# A helical minibinder against a C-type lysozyme inhibitor domain

The starting design is an 82-residue minibinder that rests its second and third helices against a C-type lysozyme inhibitor domain-containing protein from unclassified Rhodocyclales.

Target sequence, possibly one domain of the protein: MFAGVALVVAGCAVQPQSPQALSYRCDDGREFAVSVAPSGGEASIEIARMRFSLVADPAAAPGEQFSCSMLTLRRQGDLASVDMEGSQHFSNCRIKR

Starting binder: NNPGFSRLVRRIIRRIRRRIGERLKKSPRVARIVERQLERSAEFFQYLLDNGAPERLLERLGEKIVEMLKERIEKLLEEEAQ

Here is the predicted structure of the unmutated complex.
Amino acid sequence: MFAGVALVVAGCAVQPQSPQALSYRCDDGREFAVSVAPSGGEASIEIARMRFSLVADPAAAPGEQFSCSMLTLRRQGDLASVDMEGSQHFSNCRIKR
Amino acid sequence: NNPGFSRLVRRIIRRIRRRIGERLKKSPRVARIVERQLERSAEFFQYLLDNGAPERLLERLGEKIVEMLKERIEKLLEEEAQ
């Protein structure tokens, strides 16, 4: 059940929808969830109840890189990572099922 | 737990609140929305800190949040005036 609109901070657009999100789990047990818009041009990432709206990087392969001013999400196959301020704080993350 | 955040996280949140405070005085509704956002931001900072994020990362993210909240507040005030 969706309890309402999650507000997004840091200039990322508010995304009130919660489409099918993919959860990722990283080597040290950290988790985040990602949903990609049907167009492939936008995504959202949720870390610790904070949601960021991301825009696809047109120079990257489709679906593989999305960013906002605070972070960059990279995905390849079942793997993902999140870079913040030049540091990869979420690395070797895999889709949870 | 520290009610419910470390000294570093509380300091960053206090700094953010101070930097946007004049804008919040314009609307109690906007202030409530932004205070919820600050609570989520504190949880996010605490999560990152608990997972090894260096202090400099939290400080840099805090600066970005200030600027984004300033823009968000103006948008919320415009919507309220409609």

All structures, and the effect of every replacement, are inferred by computation rather than measured. Target residues are labelled as such, and all others belong to the binder.

On helix 2, Phe44 sits among target Ile47, Met50, Phe52 and Met84, a hydrophobic patch on the strands. Tyr47 and Leu48 reach target Phe90, Asn51 meets target Arg30, and Glu43 forms a salt bridge with target Arg49. On helix 3, Leu61, Ile65 and Met68 gather around target Met70, while Arg60 and Lys64 pair with target Glu85, both loop residues. Each variant is built on and compared with the baseline, the best design so far.

## Helix 2 and the target's strands

I'd call p.Phe44Met/p.Tyr47Gln a heavy loser for predicted binding. It removes the Phe44 ring from the hydrophobic patch and the Tyr47 ring from target Ile47, Ala48 and Phe90. The variant cannot be placed reliably, so its contacts are unknown, and the two replacements cannot be judged separately.

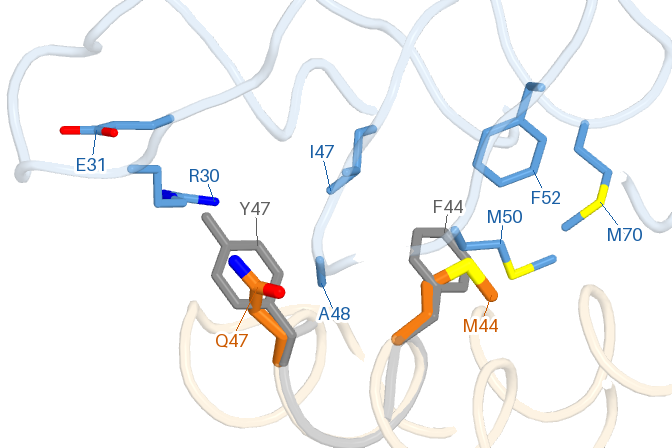
Replacements p.Phe44Met/p.Tyr47Gln are laid onto the earlier pose near target Ile47, Met50 and Phe52, with old side chains gray, new ones orange and target residues blue. Here and below, any dashes link polar atoms that lie close in one sampled model; the text goes by what most predictions agree on, which may be fewer bonds.

In the modelled complex, p.Phe44Val is a strongly affinity-reducing change. No dependable pose emerges. Valine is hydrophobic too, but probably too short to span target Ile47, Met50, Phe52 and Met84 as the ring does.

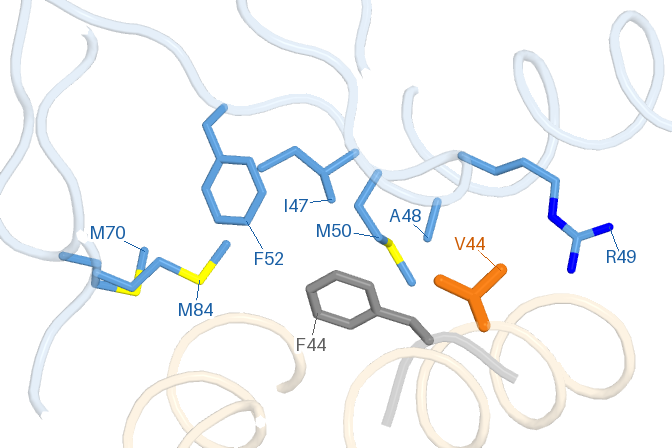
Replacement p.Phe44Val is shown among target Ile47, Met50, Phe52 and Met84.

For p.Gln37Phe, predicted binding is steady. Position 37 trades target Val9 for target Met50, and Tyr47 gains contact with target Arg30, but Tyr47 and Asn51 lose their hydrogen bonds to the target. These changes may cancel, and the starting design remains the baseline.

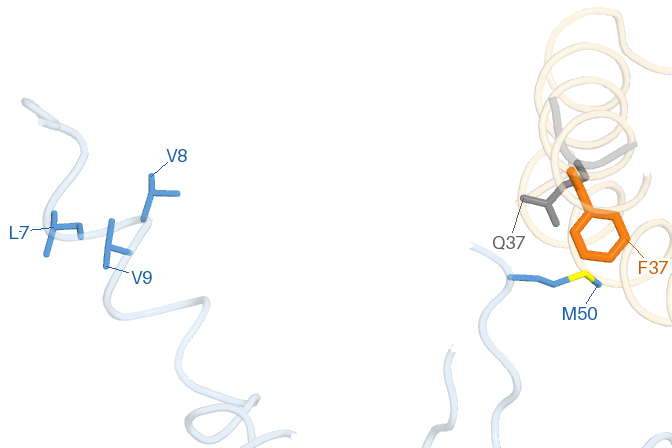
Replacement p.Gln37Phe appears with target Val9 and Met50.

I'd call p.Arg40Trp/p.Asn51His a predicted winner, and it becomes the baseline. Arg40 only grazes target Arg49 and Met50, whereas tryptophan lies against both. His51 keeps contact with target Arg30 but loses the backbone hydrogen bond. An indole plausibly suits an arginine and a methionine better than another positive charge does, though either replacement could supply the gain.

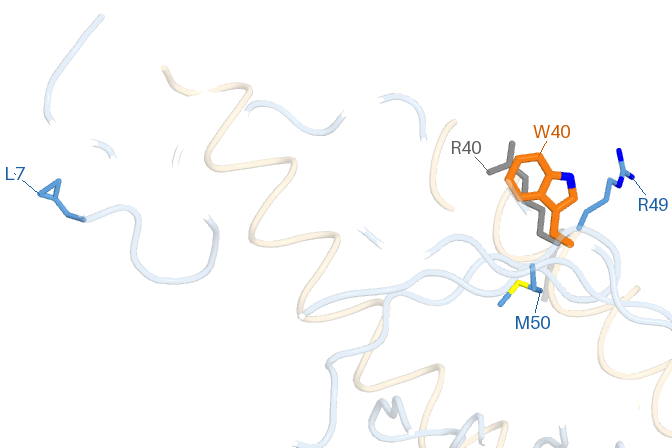
Replacement p.Arg40Trp is shown beside target Arg49 and Met50.

For the complex, p.Phe44Ile/p.Ala53Thr is computed to reduce affinity sharply. Ala53, in the loop after helix 2, only brushes target His89 beforehand, and the variant has no trustworthy pose. Given the valine result, I suspect that branched isoleucine cannot stand in for the flat ring, although Thr53 may contribute.

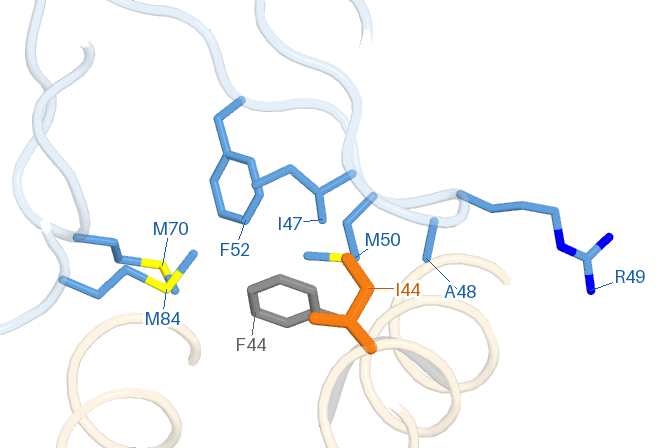
Replacement p.Phe44Ile is laid onto the earlier pose among target Ile47, Met50, Phe52 and Met84.

For p.Phe44Trp/p.Ala53Ile, expected binding is far lower. The binder again finds no reliable placement. Tryptophan preserves aromatic character but may be too large for the space phenylalanine fills, a reading that the accompanying loop replacement leaves uncertain.

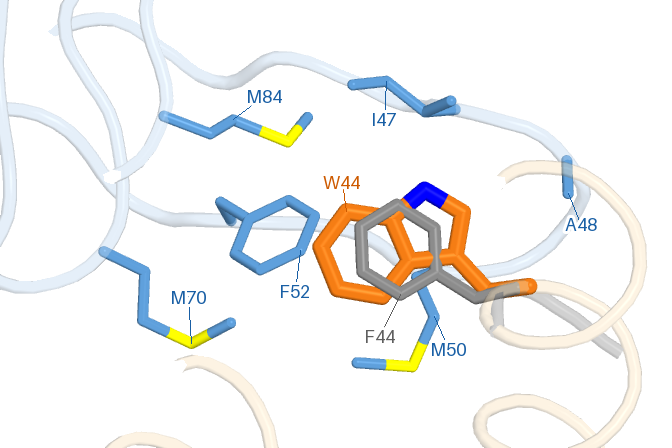
Replacement p.Phe44Trp is laid onto the earlier pose near target Ile47, Met50, Phe52 and Met84.

I'd call p.Phe45Leu/p.Tyr47Ser a winner for modelled binding, and both replacements carry forward. Position 45 has no lasting target contact before or after. Serine gives up the tyrosine's packing against target Arg30, Ile47 and Phe90 and only skims that arginine, while His51 gains target Asp28. Removing bulk may let the end of the helix settle better, but neither replacement is tested alone.

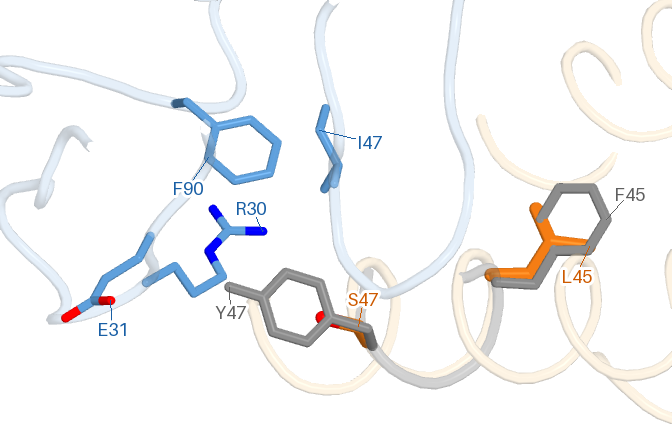
Replacements p.Phe45Leu/p.Tyr47Ser appear with target Arg30, Ile47 and Phe90.

In the predicted complex, p.Glu43Gln is a strongly affinity-reducing change. The salt bridge to target Arg49 disappears, glutamine finds no stable partner, and Lys64 loses its packing against target Ser69. Since glutamine is nearly the same size as glutamate, the missing charge is the likely cause.

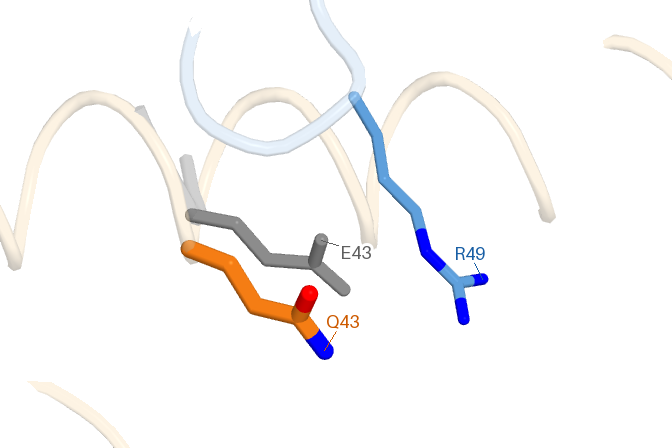
Replacement p.Glu43Gln is shown with target Arg49.

For p.His51Asn, computed binding is lower. Restoring asparagine keeps the contact with target Arg30 but drops target Asp28. This isolates a benefit of histidine in the current baseline, perhaps because its ring is broad enough to meet both residues.

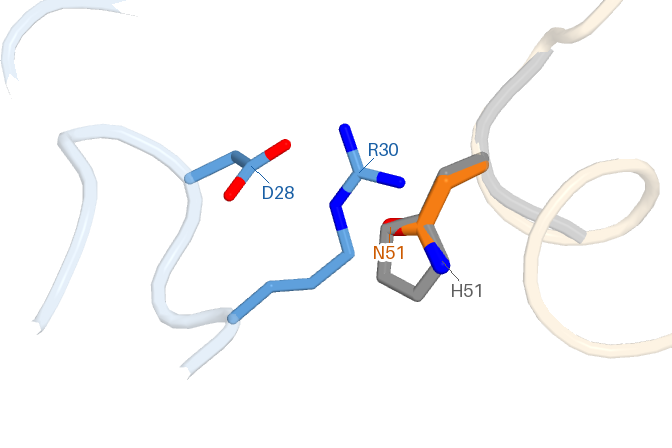
Replacement p.His51Asn appears near target Asp28 and Arg30, with the old binder laid onto the new pose.

I'd call p.Ser41Phe a loser for predicted binding. Phenylalanine presses against target Met50, which serine hardly reaches, and Met68 gains contact with target Met70. These added contacts do not explain the loss, though the ring may crowd its neighbors.

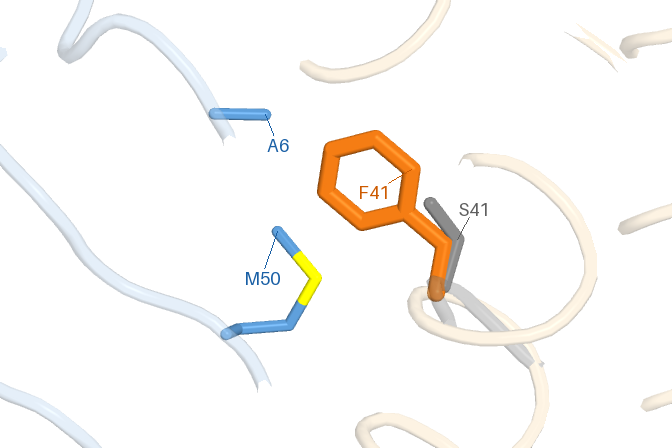
Replacement p.Ser41Phe appears near target Ala6 and Met50, with the old binder laid onto the new pose.

## The two helices and their connecting loop

For the bound pair, p.Lys64Arg is predicted to be affinity-reducing. Arginine retains the salt bridge to target Glu85 and the packing against target Ser69 and Met70, and adds a hydrogen bond to that serine's backbone. The contacts offer no explanation, but positive charge alone is apparently not enough.

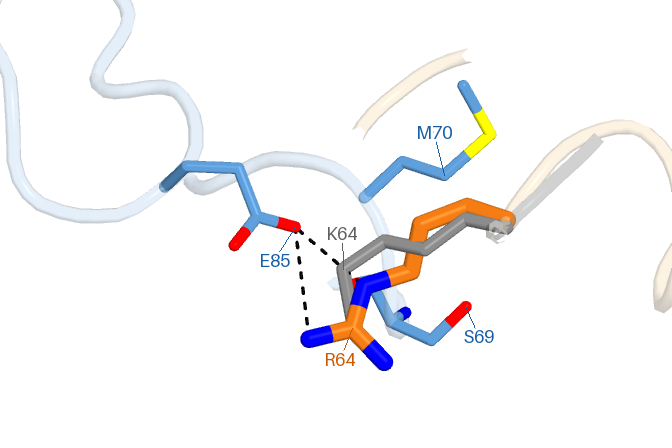
Replacement p.Lys64Arg is shown with target Ser69, Met70 and Glu85.

For p.Gly52Glu, modelled binding is about level, and the baseline stands. The loop glycine makes only glancing contact with target His89, and glutamate makes no consistent contact, so its charge probably faces solvent.

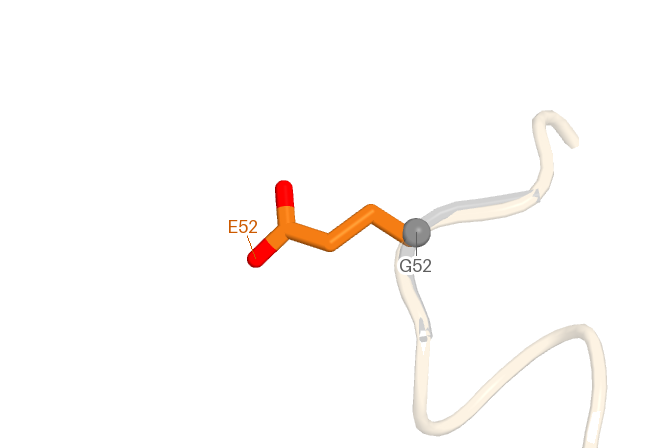
Replacement p.Gly52Glu is shown with the old binder laid onto the new pose and no target residue close enough to draw.

I'd call p.Phe44Val/p.His51Val a predicted loser by a wide margin. The binder adopts a different pose, in which Val44 keeps only target Met50 from the hydrophobic patch. Val51 leaves target Asp28, touches target Ala48 and makes a backbone hydrogen bond to target Arg30. The earlier result for Val44 alone suggests that it could account for much of this loss.

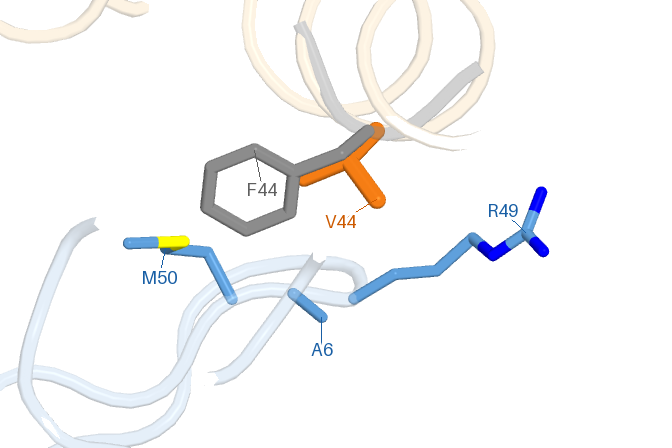
Replacement p.Phe44Val appears near target Arg49 and Met50, with the old binder laid onto the new pose.

In the computed complex, p.Lys64Asp is an affinity-reducing change. Aspartate still touches target Met70 but loses target Ser69 and the salt bridge to target Glu85. A short, acidic side chain seems poorly suited to reaching across these loops toward another acid.

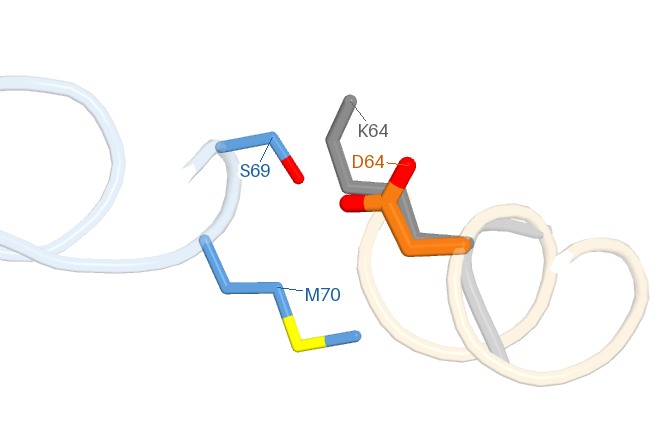
Replacement p.Lys64Asp appears near target Ser69 and Met70, with the old binder laid onto the new pose.

For p.His51Tyr/p.Lys64Tyr, predicted binding is steady, and neither replacement is kept. Tyr51 meets target Asp28 and Arg30 as histidine does. Tyr64 gives up the salt bridge and lies against target Phe52, Cys68 and Met70. The pose shifts, so that Leu57 takes over from Leu48 at target His89, and Arg60 from Ile65 at target Met70. Aromatic packing may offset the lost charge pair, although the two tyrosines' effects cannot be separated.

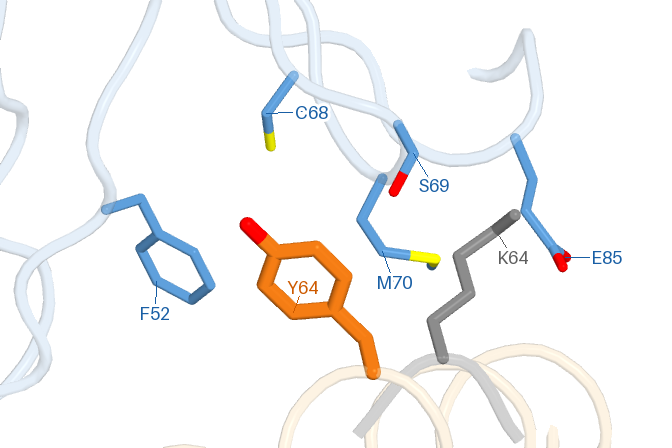
Replacement p.Lys64Tyr is shown with target Phe52, Cys68, Met70 and Glu85.

I'd call p.Leu57Asn a winner for computed binding, and it joins the baseline. Leucine rests on target Met84 and Glu85, while asparagine keeps the glutamate contact and forms a hydrogen bond to target His89. Leu61 now reaches target Met84 and Glu85, and Lys64 loses its packing against target Ser69. An amide plausibly suits this polar edge, with Leu61 taking over the hydrophobic contact.

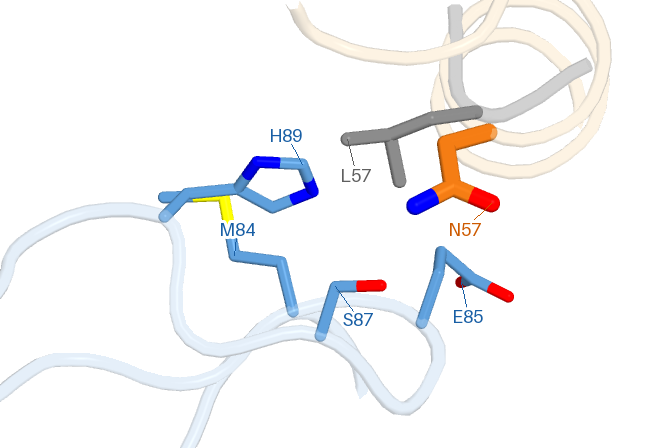
Replacement p.Leu57Asn is shown among target Met84, Glu85, Ser87 and His89.

In the modelled complex, p.Ser41Ala is affinity-neutral and is not retained. Alanine makes fuller contact with target Met50 than serine does. Together with the phenylalanine result, this suggests that position 41 accepts small residues and gains little from extra packing.

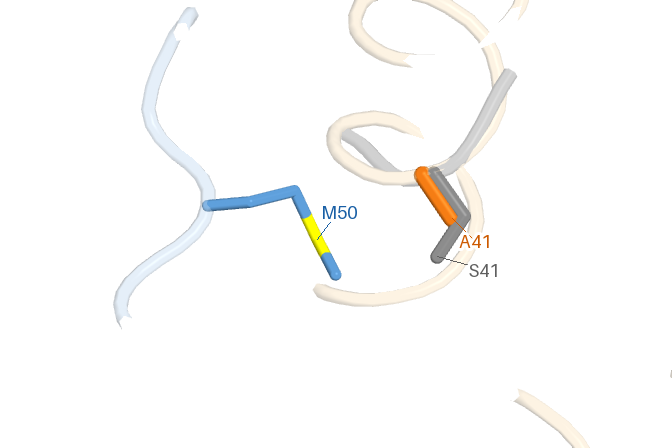
Replacement p.Ser41Ala appears beside target Met50.

For p.Ala42Gly, expected binding is essentially unchanged, so alanine stays. Neither residue holds a contact with the target. Glycine can loosen a helix, but no such cost is apparent here.

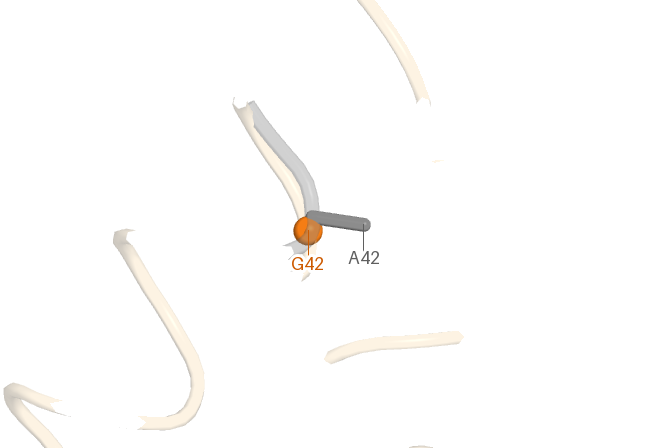
Replacement p.Ala42Gly is shown with no target residue near enough to draw.

I'd call p.Lys64Thr a heavy loser for predicted binding. In this baseline, lysine lies along target Met70, pairs with target Glu85 and hydrogen-bonds to the backbone of target Ser69. The variant yields no reliable pose. Threonine probably lacks the reach for this set of contacts, and its branching may also disfavor the helix.

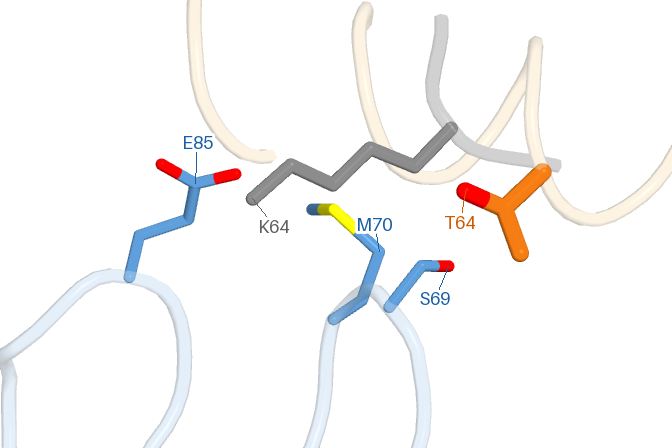
Replacement p.Lys64Thr is shown with target Ser69, Met70 and Glu85.

## The whole interface

The best design carries p.Arg40Trp/p.Phe45Leu/p.Tyr47Ser/p.Asn51His/p.Leu57Asn. It is predicted to bind far better than the start, and its interface is modelled with confidence.

Final binder: NNPGFSRLVRRIIRRIRRRIGERLKKSPRVARIVERQLEWSAEFLQSLLDHGAPERNLERLGEKIVEMLKERIEKLLEEEAQ

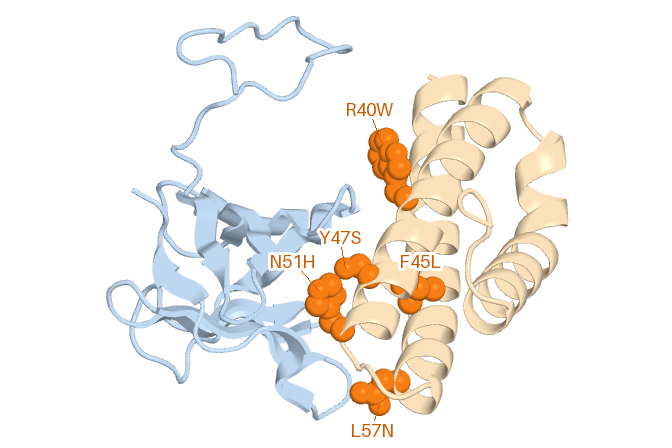
The final complex shows the target in pale blue, the binder in pale orange and the side chains that differ from the start as orange spheres.

The predictions favor a hydrophobic center built on Phe44, set against target Ile47, Met50, Phe52 and Met84. Leu48, Leu61, Ile65 and Met68 extend that surface, though none is varied. Around it, they favor a negative charge at position 43 for target Arg49, histidine at 51 for target Asp28 and Arg30, and asparagine at 57 for target His89. Lysine at 64 suits target Met70 and Glu85, with tyrosine a possible alternative seen only alongside Tyr51. Trp40, covering target Arg49 and Met50, is supported only as part of a pair, as are Leu45 and Ser47.

The predictions argue against replacing Phe44, neutralizing Glu43, placing a bulky ring at 41, or putting arginine, aspartate or threonine at 64. Positions 37, 42 and 52 tolerate the replacements tried. Overall, they favor a closely fitted phenylalanine surrounded by well-matched polar partners over simply adding contacts.